Substitutions in a nanobody against a cupin domain protein

The target is a cupin domain-containing protein from Comamonadaceae, and the sequence used here may be one domain of it.

Target sequence: METLPTFDEFRTQALARGADEVLERVWAPGTVLELHTHPFDADALVVQGEMWLGEDGRERRLLAGDTFQLPAGKPHTERYGAEGATYWVARRNV

The site centres on a target strand, E21 to W27, that mixes charged and hydrophobic side chains. It also takes in helix residues F7 and R11, the loop from E34 to P39, strand residues L33, F40 and R91, and the chain's end at N93 and V94.

The binder is a 120-residue nanobody with this starting sequence: QVQLQESGGGLVQPGGSLRLSCAASGSISNIHLMGWYRQDPGKGRELVALIRSNGKTKYAGSVKGRFTISRDNAKNTVYLEMSSLKPEDTAVYYCNAEELIAKYQVAEFWGQGTQVTVSS

In silico complex, binder last:
């Protein structure tokens, strides 16, 4: 999408909103993460490829430009498309 | 690529203690975060404890005051000292690590798990 921020813009905005760290995650084709949690809040922007996020027994498809938020302790699953995916993530309460 | 190997699991009586270890090996640059998760059958993996390379720690509420996480940065090894163990602590314990592979890019690794059983 021509309206996506750069990583530096995403990071600057996230830090201004109180993020503790901002990272790029690159996921290989077909990667599957079974049900798990993490101990920090995550606010992410998908920037490349395709993934499915599972919460509360439902999955939703995410493409470049889509966002997702996962509060600390939220059980979820992730699976990645045939070309993988990349997202940028801001973490709080690390 | 980093590999994680857990050890120290086993069978223990309620009130007992165990020490888990997890050593990272392979092509390692900077492991900025290590930790322990545990999993009951049919449930997801949940946090037990995390420790950053600077020593900052985070604990699940259910283990705070009973479990202590520590790490030896020179050995890329993380430890979990578990005391006052309860039957509800029975689970497979998994080691987890995040390696900084570039300034802002991380790779995540999991161990194979070690069984802890607290038997009445």
């Amino acid at each position: 999408m021509e309206t996506l921020p750069t990583f530096d813009e995403f990071r600057t905005q996230a830090l201004a909103r109180g993020a503790d760290e901002v990272l790029e995650r690159v996921w290989a084709p077909g990667t599957v993460l079974e049900l798990h949690t993490h101990p920090f809040d995550a606010d992410a922007l998908v920037v490349q490829g395709e993934m499915w996020l599972g919460e509360d027994g439902r999955e939703r498809r995410l493409l470049a430009g889509d966002t997702f938020q996962l509060p600390a302790g939220k059980p979820h699953t992730e699976r990645y498309g045939a070309e993988g995916a990349t997202y940028w993530v801001a973490r709080r309460n690390v | 690529q980093v590999q994680l190997q857990e050890s120290g699991g086993g069978l223990v009586q309620p009130g007992g203690s165990l020490r888990l270890s997890c050593a990272a090996s392979g092509s390692i640059s900077n492991i900025h975060l290590m930790g322990w998760y545990r999993q009951d059958p049919g449930k997801g993996r949940e946090l037990v404890a995390l420790i950053r390379s600077n020593g900052k720690t985070k604990y699940a509420g259910s283990v705070k005051g009973r479990f202590t996480i520590s790490r030896d940065n020179a050995k890329n090894t993380v430890y979990l000292e578990m005391s006052s163990l309860k039957p509800e602590d029975t689970a497979v314990y998994y080691c987890n690590a995040e390696e900084l592979i570039a300034k802002y890019q991380v790779a995540e690794f999991w161990g194979q798990g070690t069984q802890v059983t607290v038997s009445s």

Numbering is sequential along each chain and follows no antibody scheme. All structures and outcomes here are computed rather than measured. Each mutant is made from, and compared with, the best design so far, which we call the reference.

With S53→G in the binder's CDR2, predicted binding holds steady. Neither serine nor glycine makes a lasting contact with the target, so the hydroxyl appears dispensable. A tie leaves the starting design as the reference.

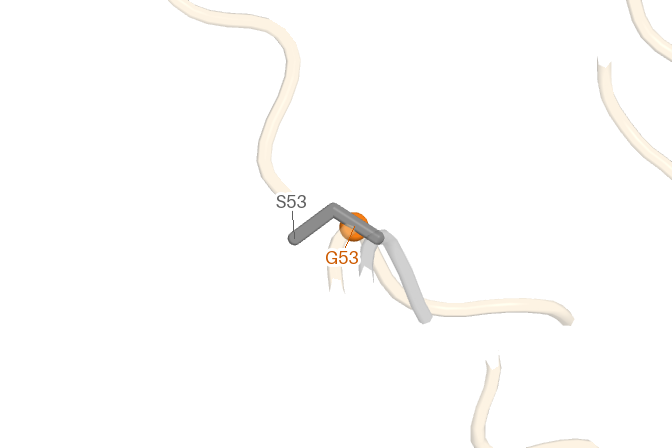
Binder S53→G, with no target residue near enough to draw; close-ups show old side chains in gray, new ones in orange and target residues in blue. The close-ups each come from a single predicted structure, whose polar contacts are dashed; the description keeps to bonds found in a majority of the models.

Introducing K58→R into CDR2 leaves predicted affinity essentially unchanged. Arginine, like lysine, is long and positive, and it likewise lies against target P39 and hydrogen bonds to the backbone of P39 and N93. Binder K56 loses its hydrogen bond to the target's V94 backbone, at no evident net cost. The reference keeps lysine.

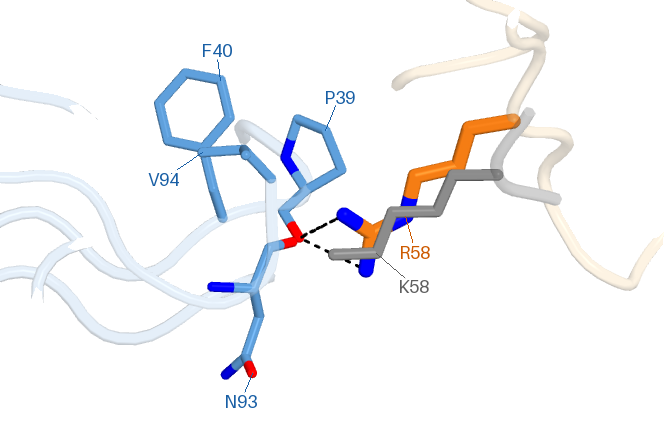
Binder K58→R beside target P39, F40, N93 and V94.

My read on R52→L with K56→L, both in CDR2, is a probable loss in predicted affinity. Binder R52 forms a salt bridge with target E21 and rests against V94, while binder K56 hydrogen bonds to the V94 backbone. The leucines offer neither polar interaction and only graze V94. A looser hold on the target's end may explain the loss, and the pair is discarded.

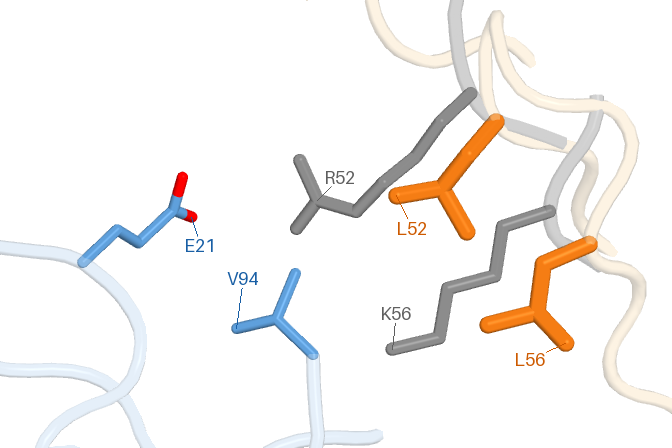
Binder R52→L and K56→L with target E21 and V94.

For the CDR3 mutant E108→W, binding is expected to stay level with the reference. The glutamate's salt bridge to target R25 gives way to an indole ring lying against target R25, W27, L33, H36 and H38. The broader packing may simply repay the lost charge pair, so touching more residues need not be a gain. Glutamate stays.

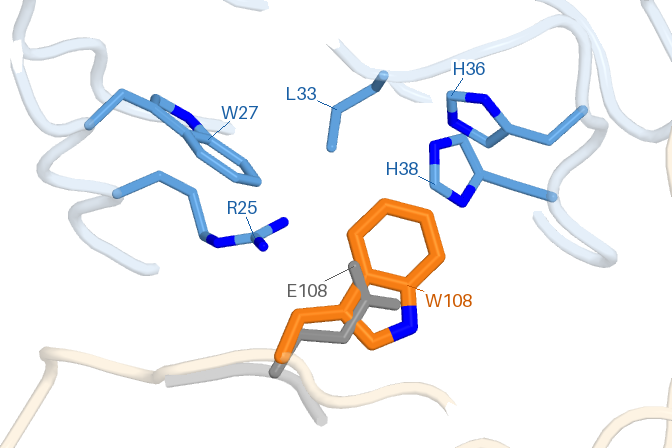
Binder E108→W among target R25, W27, L33, H36 and H38.

With L50→N in CDR2 and Y104→N in CDR3, modelled binding weakens. Binder L50 sits against target P39, which asparagine scarcely reaches. At binder position 104, asparagine keeps the backbone hydrogen bond to target E24 and the contact with F7, but gives up R11. Both small polar replacements thin the packing, so either could be responsible. Neither is kept.

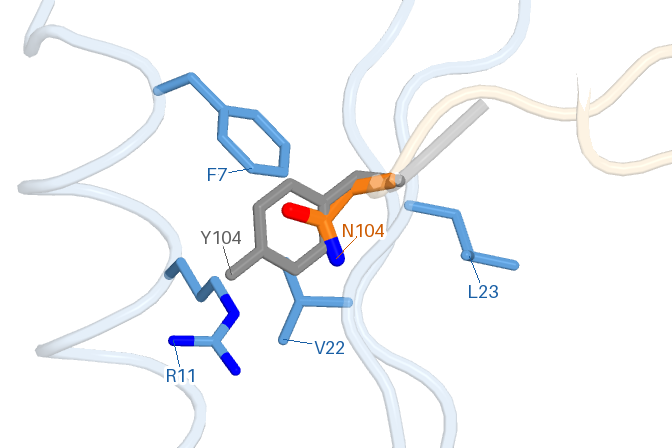
Binder Y104→N with target F7, R11, V22 and L23.

Introducing E98→F into CDR3 sharply decreases predicted affinity. Binder E98 forms a salt bridge with target R91, and the mutant cannot be placed reliably on the target. This single substitution shows that the position matters, plausibly through the lost charge, the added bulk or both. The reference stands.

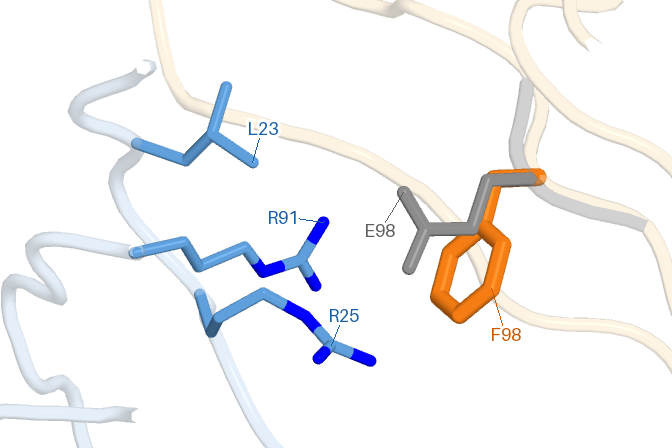
Binder E98→F laid onto the reference pose, with target L23, R25 and R91.

My read on Y104→F with E108→D is that predicted affinity is probably no different. Phenylalanine preserves the packing against target F7 and R11 and the backbone bond to E24, and aspartate still pairs with target R25. The tyrosine hydroxyl and the exact length of the acid seem to matter little. The reference is unchanged.

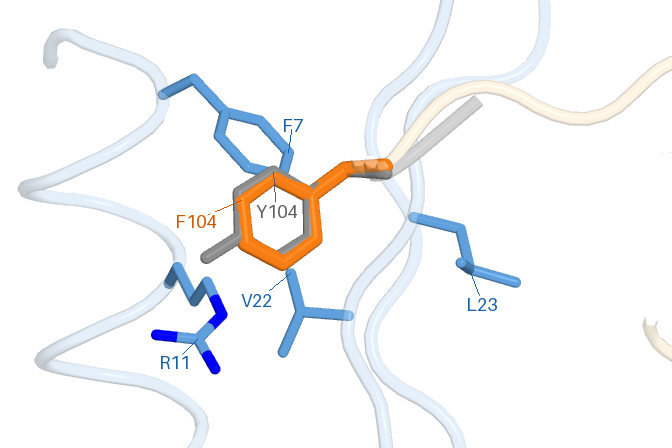
Binder Y104→F with target F7, R11, V22 and L23.

For the mutant combining R52→N and V106→E, binding is expected to fall far below the reference. Binder V106, in CDR3, nestles against target L23 and R25, and binder R52 pairs with target E21. The mutant has no trustworthy pose. A charge forced against leucine could be costly, but the arginine disappears at the same time, so the cause stays open. Both are dropped.

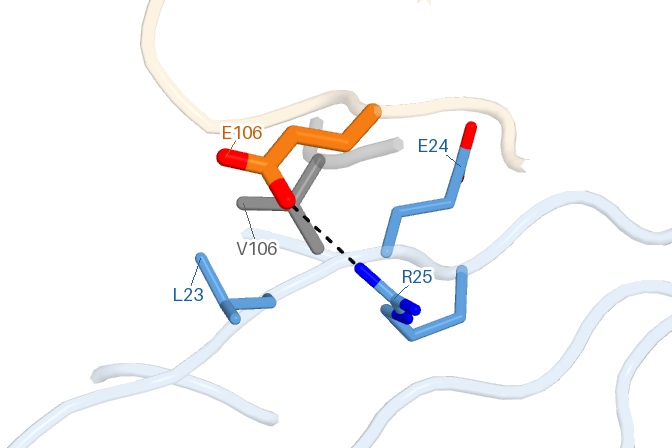
Binder V106→E beside target L23, E24 and R25.

With K58→F and Q105→F, predicted binding weakens greatly. In the reference, binder K58 donates hydrogen bonds to the target backbone at P39 and N93, and Q105 in CDR3 hydrogen bonds to target E24 while touching V26. Phenylalanine side chains can make none of these bonds, which may be why no dependable complex emerges. The mutant is set aside.

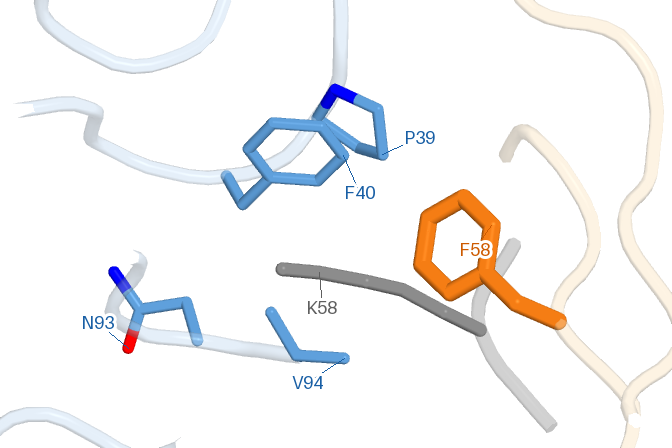
Binder K58→F beside target P39, F40, N93 and V94.

Introducing L50→D and Y104→L decreases computed affinity. Leucine at binder position 104 retains the contacts with target F7, R11 and E24, whereas aspartate at 50 only brushes target P39. A polar residue at 50 has now accompanied a loss twice, suggesting that the proline ring prefers a hydrophobic partner, although position 104 changes both times. Neither substitution is adopted.

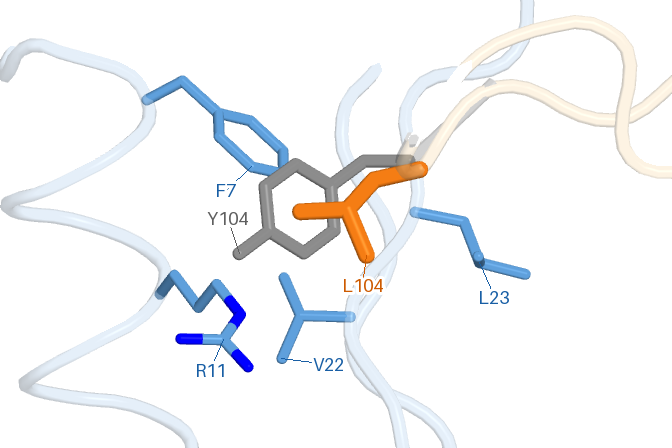
Binder Y104→L with target F7, R11, V22 and L23.

My read on R52→M with E98→V is that predicted affinity probably drops. Nonpolar side chains replace the binder's salt-bridge partners for target E21 and R91, and the resulting placement is too uncertain to interpret. The outcome fits a need for the acid at 98 without isolating it. We keep the reference.

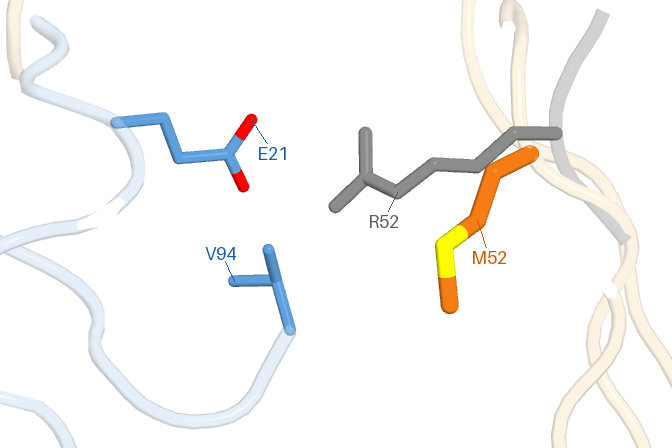
Binder R52→M laid onto the reference pose, with target E21 and V94.

Once the binder carries L33→F and R52→F, binding is expected to increase relative to the reference. In CDR1, L33 has no stable target contact, while phenylalanine just reaches target F40 and R91. Binder F52 still leans on target V94 but gives up the salt bridge to E21. Elsewhere, binder H32 gains a hydrogen bond to target E21, and binder Y37 gains one to the target's T37 backbone. Against this, binder R45 loses its backbone-to-backbone bond with T37, and binder E98 comes near the like charge of target E21. The benefit may lie in this wider rearrangement, and both substitutions enter the new reference.

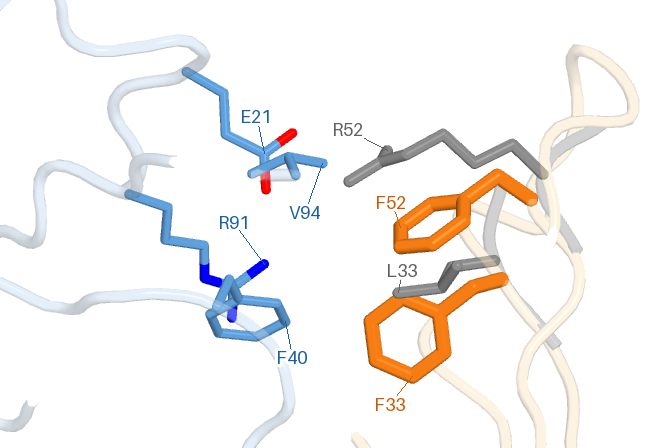
Binder R52→F and L33→F with target E21, F40, R91 and V94.

With Y104→T and V106→H, modelled binding weakens severely. The original CDR3 side chains cover target F7, R11, L23 and R25. Threonine offers much less surface than tyrosine, and histidine is larger and more polar than valine. Either might spoil the fit, but there is no reliable pose to check this against. Both are rejected.

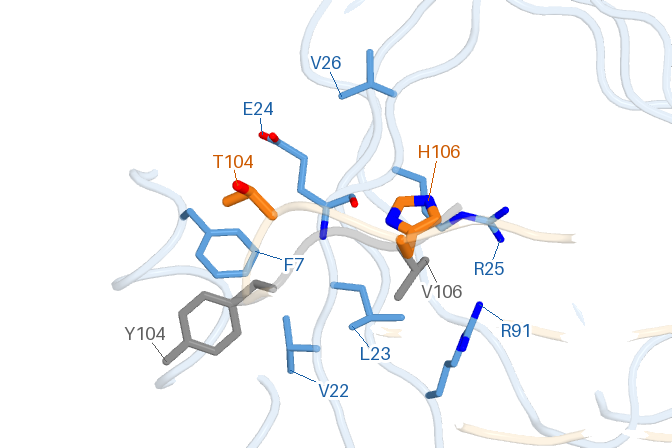
Binder V106→H and Y104→T with target F7, V22 to V26, and R91.

Introducing Y104→W and Q105→Y greatly decreases predicted affinity. In the reference, both binder positions hydrogen bond to target E24, with 104 doing so through its backbone. The mutant's position on the target is unresolved. Two enlarged neighbours may crowd the strand, and this is the second large loss to include an aromatic residue at 105. The pair is not retained.

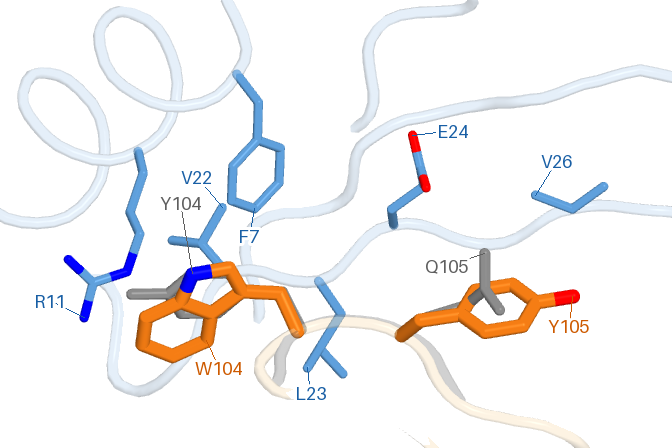
Binder Y104→W and Q105→Y with target F7, R11, E24 and V26.

My read on Q105→R with A107→Q, both in CDR3, is a probable gain in predicted affinity. Arginine turns the hydrogen bond to target E24 into a salt bridge and lays its long side chain along E24 and V26. Binder position 107 has no persistent contact before or after, while binder E108 gains packing against target W27. The new charge pair is the likeliest explanation, though it is not tested alone. This mutant becomes the reference.

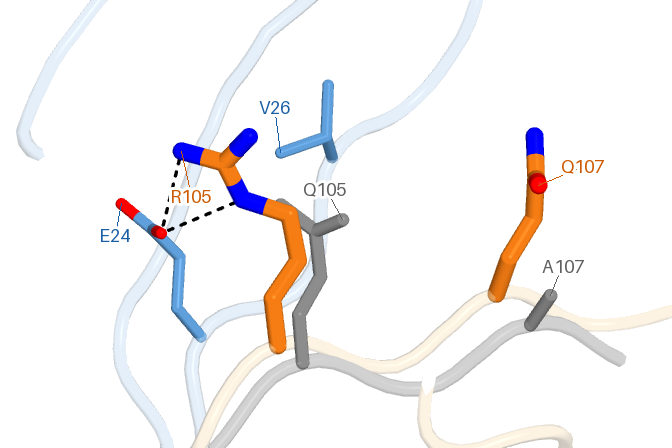
Binder Q105→R and A107→Q with target E24 and V26.

For the mutant with F52→R and S53→G, binding is expected to match the reference. Arginine restores the salt bridge to target E21 and still touches V94, and position 53 remains out of contact. However, binder L50 loses its packing against target P39, as do binder K56 and K58 against target V94. These changes may cancel, and the reference keeps F52 and S53.

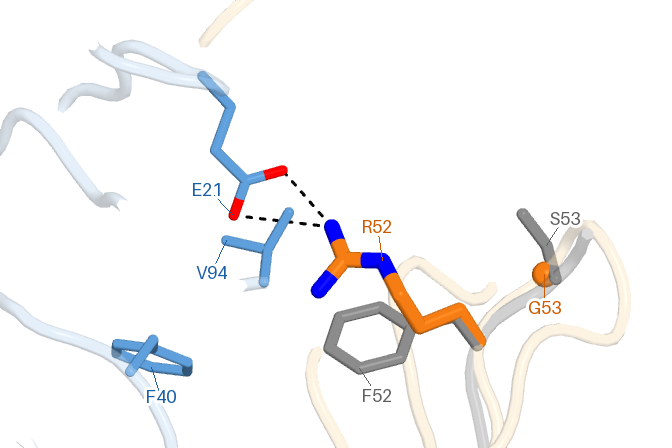
Binder F52→R and S53→G with target E21, F40 and V94.

With E99→V in CDR3, predicted binding improves. Neither residue touches the target consistently, so the contacts do not explain the result. Valine favors extended backbones and might help shape the loop, but that is conjecture. V99 joins the reference.

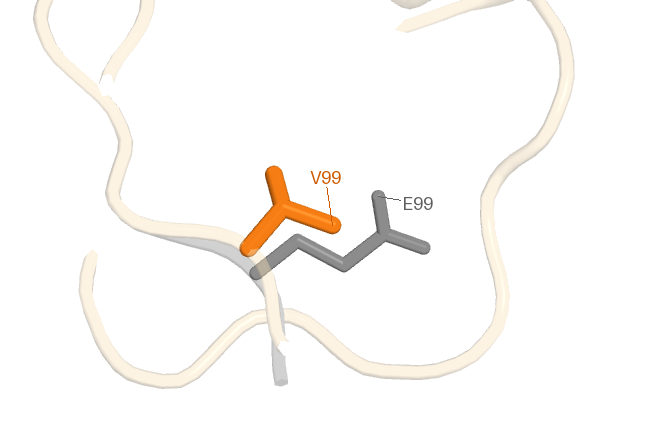
Binder E99→V, with no target residue near enough to draw.

Introducing F33→E into CDR1 decreases computed affinity. In the current reference, binder F33 rests against target F40. Glutamate loses that contact and only skims target R91, forming no salt bridge despite the opposite charge. Binder H32 also loses its packing against target E21, and binder Y37 its hydrogen bond to the target's T37 backbone. The ring may therefore support contacts beyond its own, and it stays.

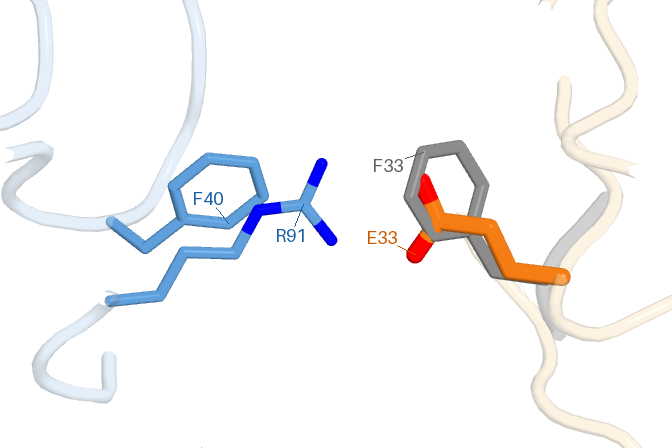
Binder F33→E with target F40 and R91.

The best design overall carries L33→F, R52→F, E99→V, Q105→R and A107→Q. It is predicted to bind far better than the start, and its interface is modelled with confidence.

Final sequence: QVQLQESGGGLVQPGGSLRLSCAASGSISNIHFMGWYRQDPGKGRELVALIFSNGKTKYAGSVKGRFTISRDNAKNTVYLEMSSLKPEDTAVYYCNAEVLIAKYRVQEFWGQGTQVTVSS

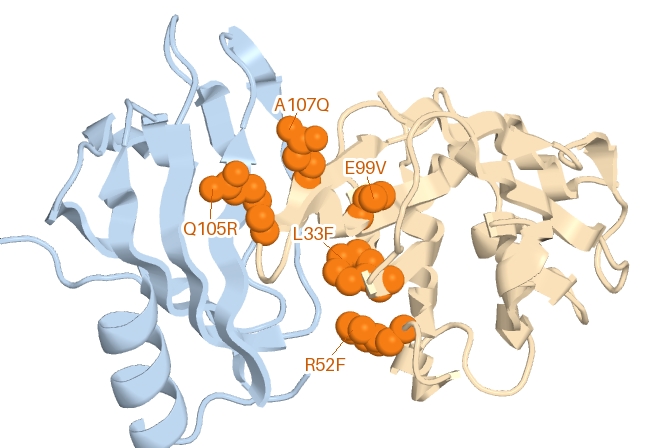
The whole final complex, with the target pale blue, the binder pale orange and side chains that differ from the start as orange spheres.

Against this target, the predictions favor a CDR3 that pairs its backbone with the target strand at E24 and V26 and complements the nearby charges. That means glutamate at binder 98, which finally bridges target R25 and R91, and arginine at 105 for target E24. At binder 108, an acid facing target R25 serves, and tryptophan does about as well. Packing comes from tyrosine or phenylalanine at 104 against target F7 and R11, and a compact valine at 106 against target L23. Valine at 99 is favored over glutamate for reasons unknown.

Outside CDR3, the predictions favor phenylalanine at binder 33 for target F40, leucine at 50 for target P39, phenylalanine or arginine at 52 for target V94, and lysine or arginine at 58 to bond with the target backbone. Binder H32 engages target E21, and framework residues Y37, Q39, R45 and L47 hold the target's E34 to P39 loop, though none of these is varied.

The clearest things to avoid, each tested alone, are phenylalanine at binder 98 and glutamate at 33. Paired substitutions also argue, less directly, against leucines at both 52 and 56, polar residues at 50 or 106, small polar residues at 104, and aromatic rings at 58 or 105.